The target is single-stranded DNA-binding protein from Candidatus Ornithospirochaeta.

Target sequence: MNHLNNVLLEGILVDDPKLIPLAEQPESVSLVKFDVASDRFYVDRNGKKACETVFVPIQCWGSLGEKCLERLRKGMTCRTVGRLRLCKWIASDGSSRRAIEIVANHIEFRRPKNGSSPAGTEILEEKDNESDSAGEIEVLYEV

Starting binder: GGEPELYVNVNIIIRDKDGEILAVIVRLFRSYDEFRRWLRRILRKYGLRPISYEEWVKIDKDGNEYIFVYAIYEARRRGEYDR

Predicted starting complex, target first:
């Protein structure tokens, strides 16, 4: 039985995603990695504003990884949903090293703007002659 | 196949100036252009003022992309009680 292992993390890409070469599976499975910087703002016990930043490595496999390589860039805000994985390796000095990484199930990102206001912040003018027959707003009342 | 078509999942809250929720719109569009034309019409038709607007893209484990829109608008006053 699998124990619960699920992580939600929002942050900013530290650098562009990188395709990681795999010696045994160079063409059948892609691995893409990037780091996310996630800030936590809080008020400490002395009433002073503080910020804690954590850097978290993200692994994206397969088609998800390929899309991340295509769509994500340094400085973008993204949300990762995935699981924790312990990664182990031997450093060049022979010591055992380990780190926690997130293996993503999906990635969400804010669409970048052109530097102008969002579409909903300006008064829109009708410039097309196209007649739309969609009249009714689908309304769900709040309880 | 052809070009992937990006579905747009829209979640809009319309509220009055006091913060009371007047309507919640949850709707799926088959393309971004369809959504943008619809949004332009309702903003103009009902005189809605933007409070917040965000567009997010979700990429699932299979590489499919979906657009999610989260927005809050305020309904403008017509005048009290339609004198």
């Amino acid at each position: 039985m699998n124990h619960l292992n699920n992580v939600l993390l929002e942050g900013i890409l530290v650098d562009d995603p990188k395709l990681i070469p795999l010696a045994e599976q160079p063409e059948s499975v892609s691995l893409v990695k990037f780091d996310v910087a996630s800030d936590r703002f809080y008020v400490d016990r002395n009433g002073k504003k503080a910020c804690e930043t954590v850097f978290v490595p993200i692994q994206c496999w397969g088609s998800l990884g390929e899309k991340c390589l295509e769509r994500l860039r340094k400085g973008m805000t993204c949300r990762t949903v995935g699981r924790l994985r312990l990664c182990k390796w031997i450093a060049s000095d022979g010591s055992s090293r380990r780190a926690i990484e997130i293996v993503a199930n999906h990635i969400e990102f804010r669409r970048p703007k052109n530097g102008s206001s969002p579409a909903g912040t300006e008064i829109l003018e009708e410039k097309d002659n196209e007649s739309d027959s969609a009249g009714e707003i689908e309304v769900l009342y709040e309880v | 196949g052809g070009e992937p078509e990006l579905y747009v999942n829209v979640n809009i809250i319309i509220r009055d100036k006091d913060g009371e929720i007047l309507a919640v719109i949850v709707r799926l569009f088959r393309s971004y252009d369809e959504f943008r034309r619809w949004l332009r019409r309702i903003l103009r038709k009902y005189g809605l003022r933007p409070i917040s607007y965000e567009e997010w893209v979700k990429i699932d484990k299979d590489g499919n992309e979906y657009i999610f829109v989260y927005a809050i608008y305020e309904a403008r006053r017509r005048g009290e009680y339609d004198r």

All structures and binding effects described here are computed predictions, and none has been measured.

What happens when the binder takes Val26 to His, Arg36 to Phe, Trp56 to Ser and Lys58 to Phe?

Result: Predicted binding is much weaker, with no reliable pose. In the binder's third strand, Trp56 originally rests against target Thr77, Arg79, Glu108, Phe109 and Arg110, and Lys58 against target His106 and Glu108. Serine cannot cover that surface, a plausible cause, though no mutation is tested alone.

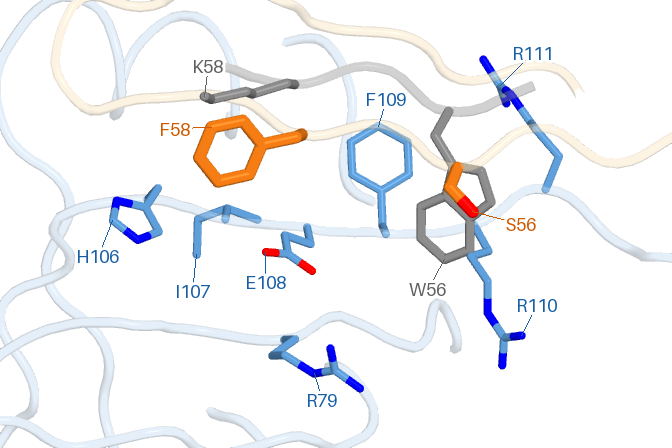
Trp56 to Ser and Lys58 to Phe near target Arg79, His106 and Glu108, with old side chains gray, new ones orange and target residues blue. Throughout, dashed lines are the polar contacts of just the one model drawn; the text goes by what most predictions agree on, which may be fewer bonds.

How does the binder fare with Ile21 to His and Ile25 to Arg?

Result: Predicted binding is about the same. Arg25, in the second strand, turns a glancing contact with target Glu138 into a salt bridge, while loop position 21 makes no steady contact. The pose shifts without a net gain, so the start remains the working design, the one each mutant is built on and compared with.

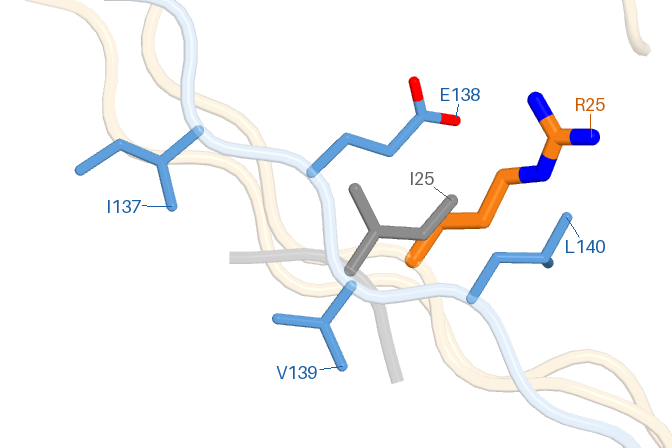
Ile25 to Arg beside target Glu138.

What follows from Val26 to Ser, Arg41 to Glu, Arg44 to Lys and Pro50 to Leu?

Result: There is little change in predicted binding. Leu50, in the third strand, packs against target Ala119 and Leu124, where proline lay on Gly120 and Thr121. The other positions touch the target lightly or not at all, which may explain the tolerance.

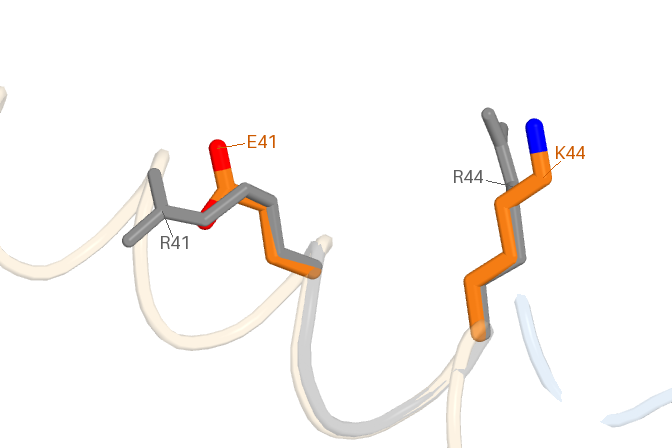
Arg44 to Lys and Arg41 to Glu, with no target residue close enough to draw.

What is the effect of Trp56 to Leu with Asp60 to Met?

Result: Predicted binding becomes far weaker, and no dependable pose emerges. Asp60 only grazes target Leu64, Asn105 and His106, so suspicion falls on its strand neighbor, position 56. Leucine is hydrophobic but lacks tryptophan's broad, flat face.

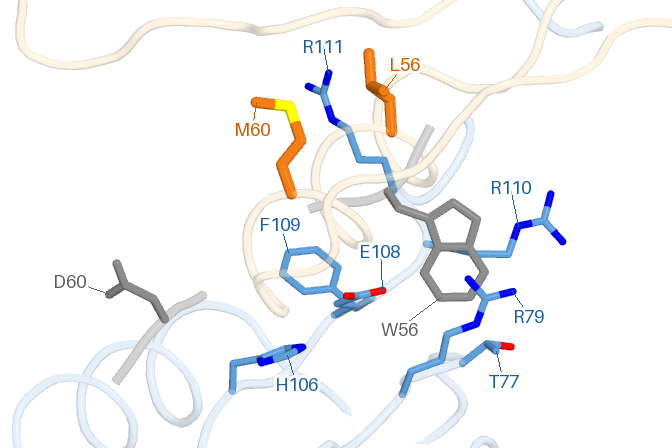
Trp56 to Leu and Asp60 to Met near target Arg79, His106 and Glu108.

How does a mutant with Arg37 to His, Arg44 to Ala, Trp56 to Phe and Val57 to Tyr compare?

Result: It has much weaker predicted binding and an uncertain pose. The two helix arginines make little contact, but Val57 forms a backbone hydrogen bond with target Phe109 and packs against Phe109 and Arg111. Tyrosine may crowd that spot, or phenylalanine may be too small to replace Trp56.

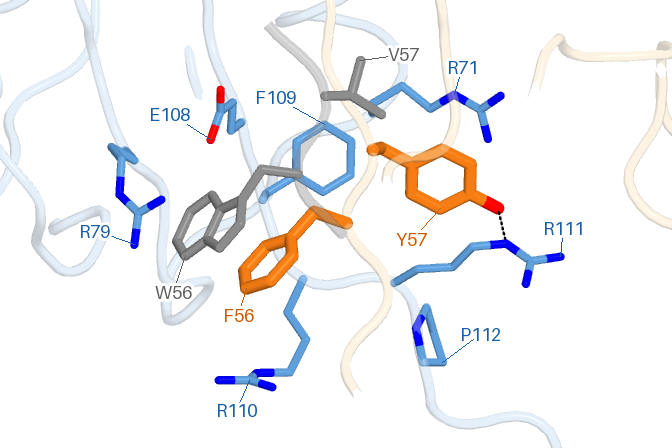
Val57 to Tyr and Trp56 to Phe near target Arg79, Phe109 and Arg111.

What do Ala23 to Thr, Tyr46 to Met, Pro50 to Ser and Arg76 to Tyr do together?

Result: Predicted binding is far weaker, and the mutant cannot be placed with confidence. It replaces the helix's Tyr46, which leans on target Ile137, and Pro50, which lies on target Gly120 and Thr121. Leucine was tolerated at 50, so proline itself seems dispensable, and the contacts do not single out a cause.

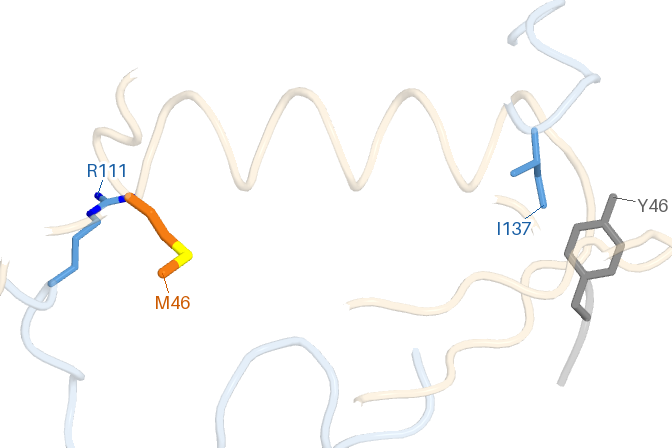
Tyr46 to Met with target Ile137 and Arg111.

What comes of Arg41 to Tyr, Pro50 to His, Trp56 to Met and Gly63 to Glu?

Result: The prediction is much weaker binding, without a settled pose. Flexible methionine probably fills the Trp56 site poorly. Glutamate also adds bulk and charge in the fourth strand, where Gly63 skims target Ser63, Leu64 and Lys67.

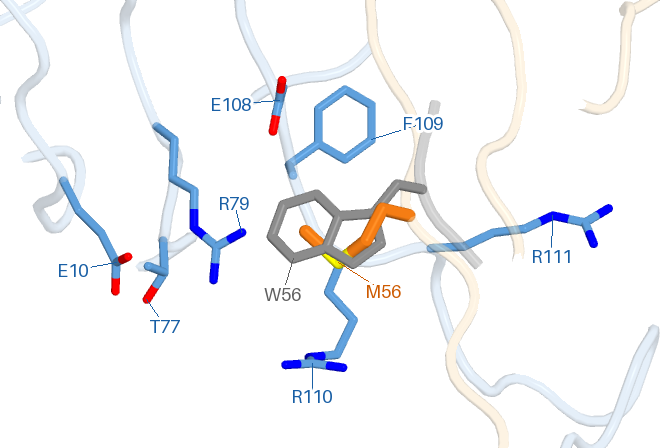
Trp56 to Met near target Thr77, Arg79 and Arg110.

How does the binder respond to Arg40 to Thr, Glu54 to Gln, Glu55 to Gln and Asp60 to Thr?

Result: Its predicted binding is far weaker, with no trustworthy pose. Glu55, in the third strand, has a backbone hydrogen bond and a salt bridge with target Arg111, and neutral glutamine cannot keep the charge pairing. That may matter, as may replacing Arg40, which packs on target Leu124.

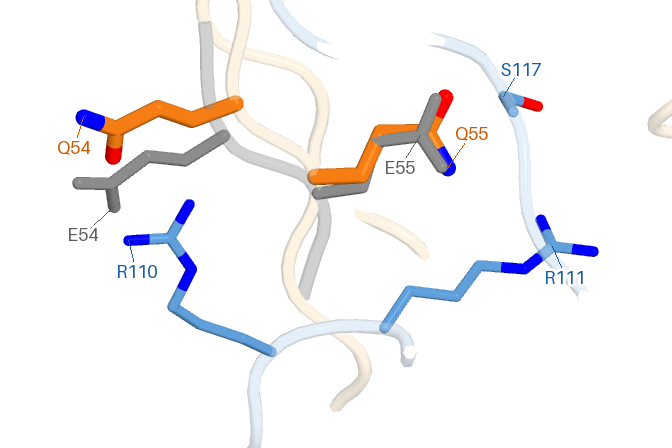
Glu55 to Gln and Glu54 to Gln beside target Arg110 and Arg111.

What happens with Val26 to Ser, Arg41 to Glu, Trp56 to Tyr and Tyr70 to Pro?

Result: Predicted binding is much weaker, and the pose is unresolved. The first two mutations were tolerated earlier, pointing toward the others. Tyrosine offers a smaller ring than Trp56. Tyr70 has no steady target contact, but proline lacks a backbone NH and could disrupt the binder's fourth strand.

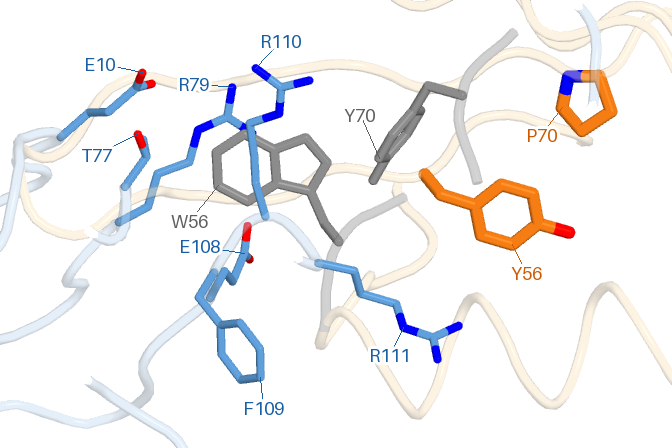
Trp56 to Tyr and Tyr70 to Pro, with target Arg79, Glu108 and Arg110.

What is the outcome of Ala23 to Arg, Ile59 to Leu, Glu65 to Lys and Arg76 to Gly?

Result: Far weaker binding is predicted, with no reliable placement. Glu65, in the fourth strand, forms salt bridges with target Lys67 and Arg71, so lysine there would likely be repelled. Leucine also reshapes position 59, where isoleucine nestles against target Leu64, Lys67 and Phe109.

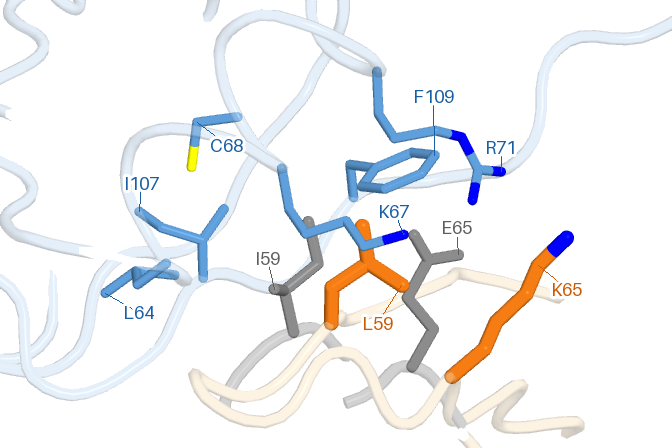
Ile59 to Leu and Glu65 to Lys near target Leu64, Lys67, Arg71 and Phe109.

How do Arg37 to Lys and Arg40 to Ile affect the binder?

Result: They leave predicted binding much weaker and the pose uncertain. Of these helix residues, only Arg40 has a steady contact, with target Leu124. Its charge may suit the acidic stretch following that leucine, but the contacts hardly explain so large an effect.

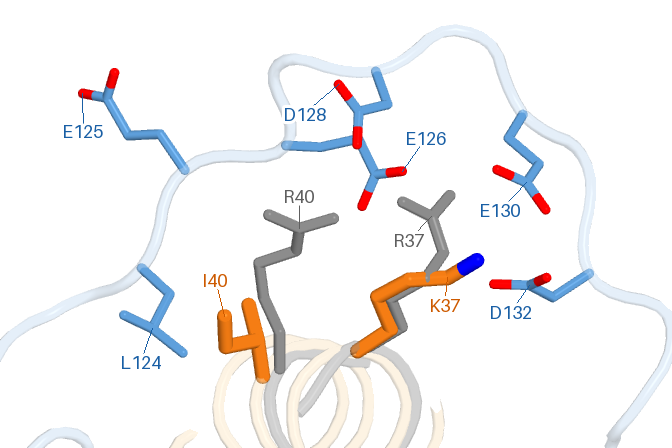
Arg40 to Ile and Arg37 to Lys near target Leu124, Glu125 and Glu126.

What results from Val57 to Ile and Lys58 to Arg?

Result: Predicted binding is stronger, and this mutant becomes the working design. Ile57 keeps the backbone bond to target Phe109 and the packing on Phe109 and Arg111, with a slightly larger side chain. Arg58 still lies against target His106 and Glu108 and adds a salt bridge to Glu108. The pose shifts, bringing binder Tyr32 and Ile67 onto target Arg111. Better filling and charge pairing may both contribute.

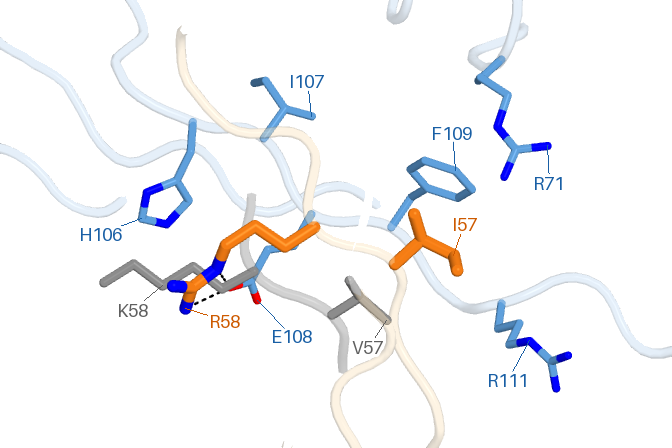
Val57 to Ile and Lys58 to Arg against target His106, Glu108, Phe109 and Arg111.

How does the working design fare with Val26 to Ser, Gly47 to Glu, Pro50 to Leu and Trp56 to Tyr?

Result: Predicted binding is weaker. Tyr56 hydrogen-bonds to target Arg79 and keeps much of tryptophan's packing, but loses that on Glu108. In the working design, Val26 has a backbone bond to target Leu140 and packs on Tyr141. Ser26 keeps neither as the pose moves, so the loss may be shared.

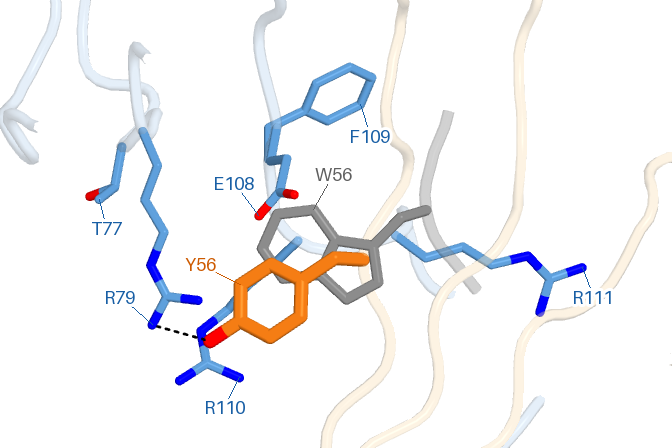
Trp56 to Tyr among target Arg79, Glu108, Phe109 and Arg110.

What follows from Pro4 to Asp, Arg36 to Leu, Leu43 to Ile and Phe68 to Ala?

Result: Stronger binding is predicted, and all four mutations join the working design. Loop residue Asp4 forms a salt bridge with target Arg111, and Leu36 in the helix packs on target Pro118, where neither predecessor had steady contact. Ile43 still brushes target Ala119, and Ala68 just reaches target Glu108.

In the shifted pose, binder Glu3 also pairs with target Arg111, Trp56 reaches target Cys78, and Ile59 reaches target Arg71. The added charge pairing and nonpolar contact are plausible reasons, though no single mutation can be credited.

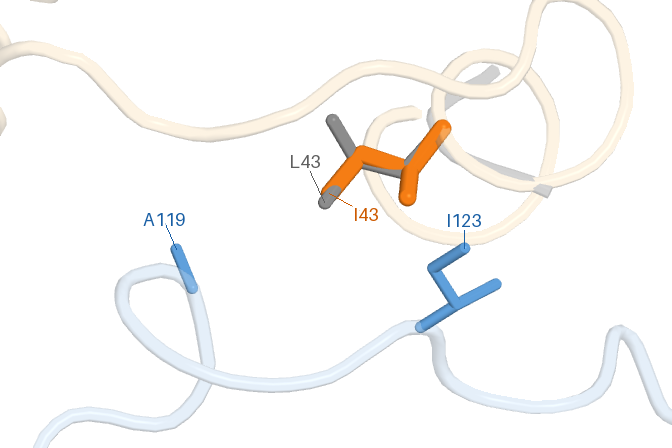
Leu43 to Ile near target Ala119 and Ile123.

What do Leu22 to Asn, Phe29 to Arg, Asp62 to Tyr and Tyr73 to Val do?

Result: They make predicted binding much weaker. None of these positions has more than a faint target contact, yet the pose changes. The binder's helix gains contacts with target Ile123 and Leu124, while Glu3 and Tyr32 leave target Arg111 and Leu36 leaves target Pro118. Replacing large hydrophobic strand residues may disturb the binder's own fold.

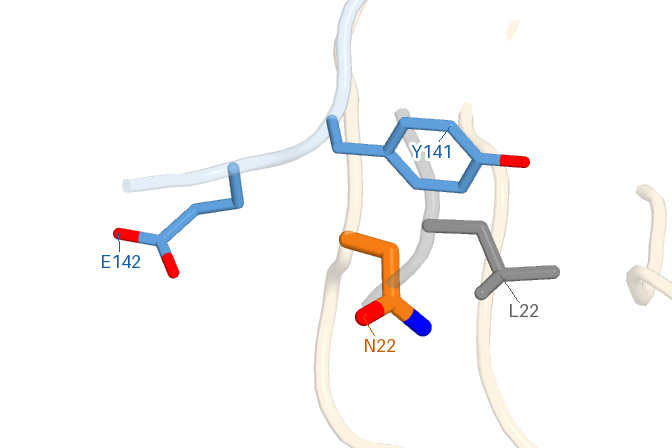
Leu22 to Asn near target Tyr141 and Glu142.

What is the effect of Pro50 to Val and Tyr81 to Phe?

Result: Predicted binding holds about level, and the working design stays. Val50 packs on target Thr121, which proline only grazes, and loop residue Phe81 brushes target Ser133. Binder Arg78 also meets target Gly135. These peripheral contacts seem to add little.

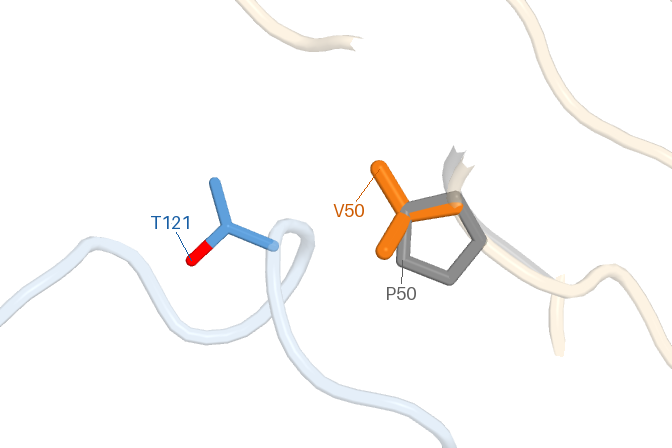
Pro50 to Val beside target Thr121.

How does a mutant with Arg27 to Lys and Arg44 to Ser compare?

Result: It is essentially unchanged in predicted binding and is not kept. Lys27, in the second strand, gains a salt bridge with target Glu142, and position 44 stays out of steady contact. Binder Trp56 loses its packing on target Cys78 as the pose shifts, possibly offsetting the new bridge.

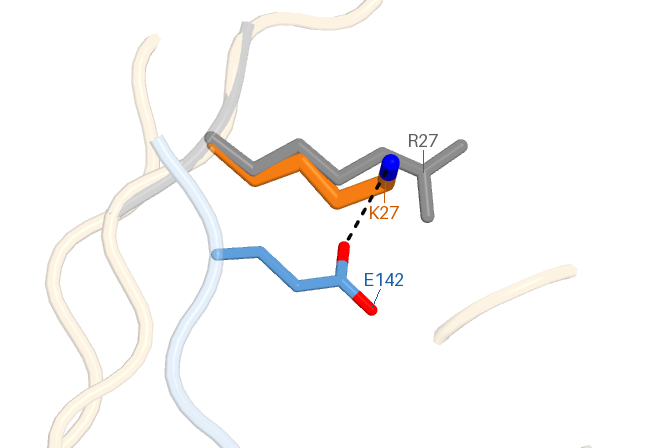
Arg27 to Lys beside target Glu142.

What happens with Ala23 to Tyr, Val24 to Met, Arg44 to Asn and Ile59 to Met?

Result: Predicted binding barely changes, so the working design stands. Met59 keeps the backbone bond to target Ile107 and the packing on Lys67, Cys68, Arg71 and Phe109, trading Leu64 for Leu72 and Ile107. This site appears to accept another sizable hydrophobic side chain. Positions 23 and 24 lose only faint contacts with the target's tail.

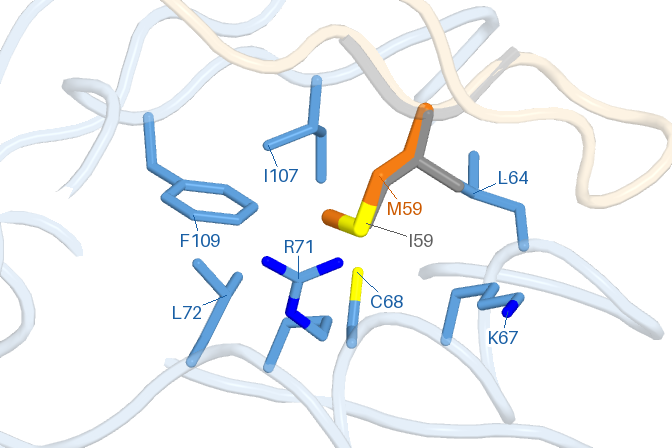
Ile59 to Met among target Leu64, Cys68, Leu72 and Phe109.

What comes of Ile25 to Val and Ala68 to Gly?

Result: Predicted binding is weaker. Val25 grazes target Leu140 just as isoleucine does, but Gly68 loses alanine's light touch on target Glu108, and neighboring binder Ile67 comes off target Arg111. Glycine's flexibility may loosen the fourth strand, although the two mutations are not tested separately.

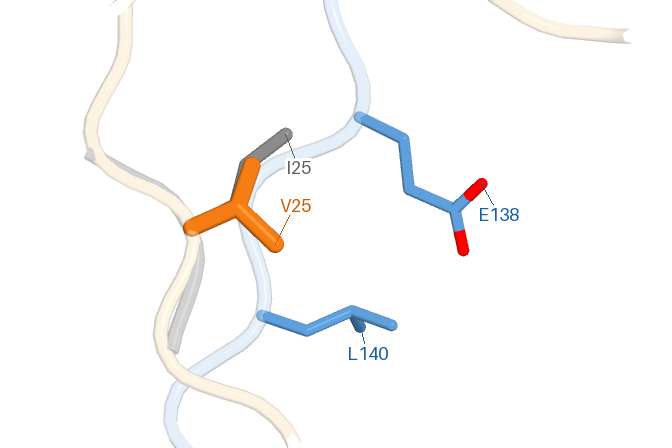
Ile25 to Val near target Glu138 and Leu140.

The best design overall carries Pro4 to Asp, Arg36 to Leu, Leu43 to Ile, Val57 to Ile, Lys58 to Arg and Phe68 to Ala. Its predicted binding is far stronger than the start's, and its interface is modelled with confidence.

Final binder: GGEDELYVNVNIIIRDKDGEILAVIVRLFRSYDEFLRWLRRIIRKYGLRPISYEEWIRIDKDGNEYIAVYAIYEARRRGEYDR

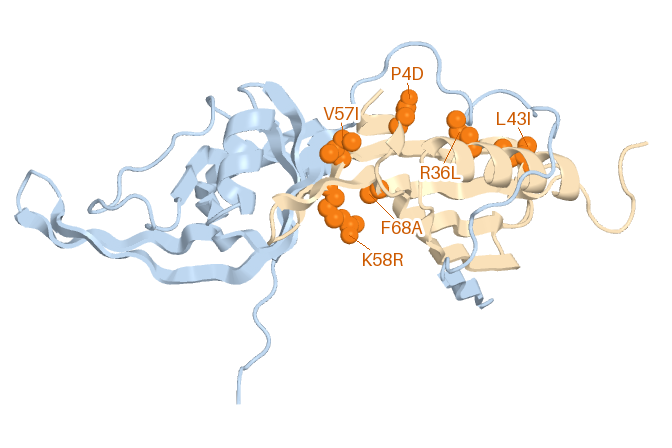
The final complex, with the target pale blue, the binder pale orange and side chains that differ from the start as orange spheres.

For this target, the predictions favor a binder strand laid along the target's edge, with backbone bonds from binder positions 55, 57, 59 and 61 to target Arg111, Phe109, Ile107 and Asn105. On that strand they favor tryptophan at 56, spanning target Thr77 to Arg79 and Glu108 to Arg110. Every mutant replacing it has weaker predicted binding, though always with other mutations present. Position 57 suits a branched hydrophobic residue, 58 an arginine facing target Glu108, and 59 isoleucine or methionine between the target's helix and Phe109.

Around the strand, the predictions favor acids facing the target's positive charges: binder Glu3, Asp4 and Glu55 at Arg111, Glu54 at Arg79, and Glu65 at Lys67 and Arg71. Nonpolar packing completes the site, with binder Tyr32 and Ile67 on target Arg111 and Leu36 on target Pro118.

The predictions argue against shrinking Trp56, neutralizing or reversing the interface acids, putting proline or glycine at binder positions 70 or 68, and stripping hydrophobic residues from the binder's strands, although each warning rests on combined mutations. Extra salt bridges to Glu138 or Glu142 in the target's tail bring no clear predicted gain.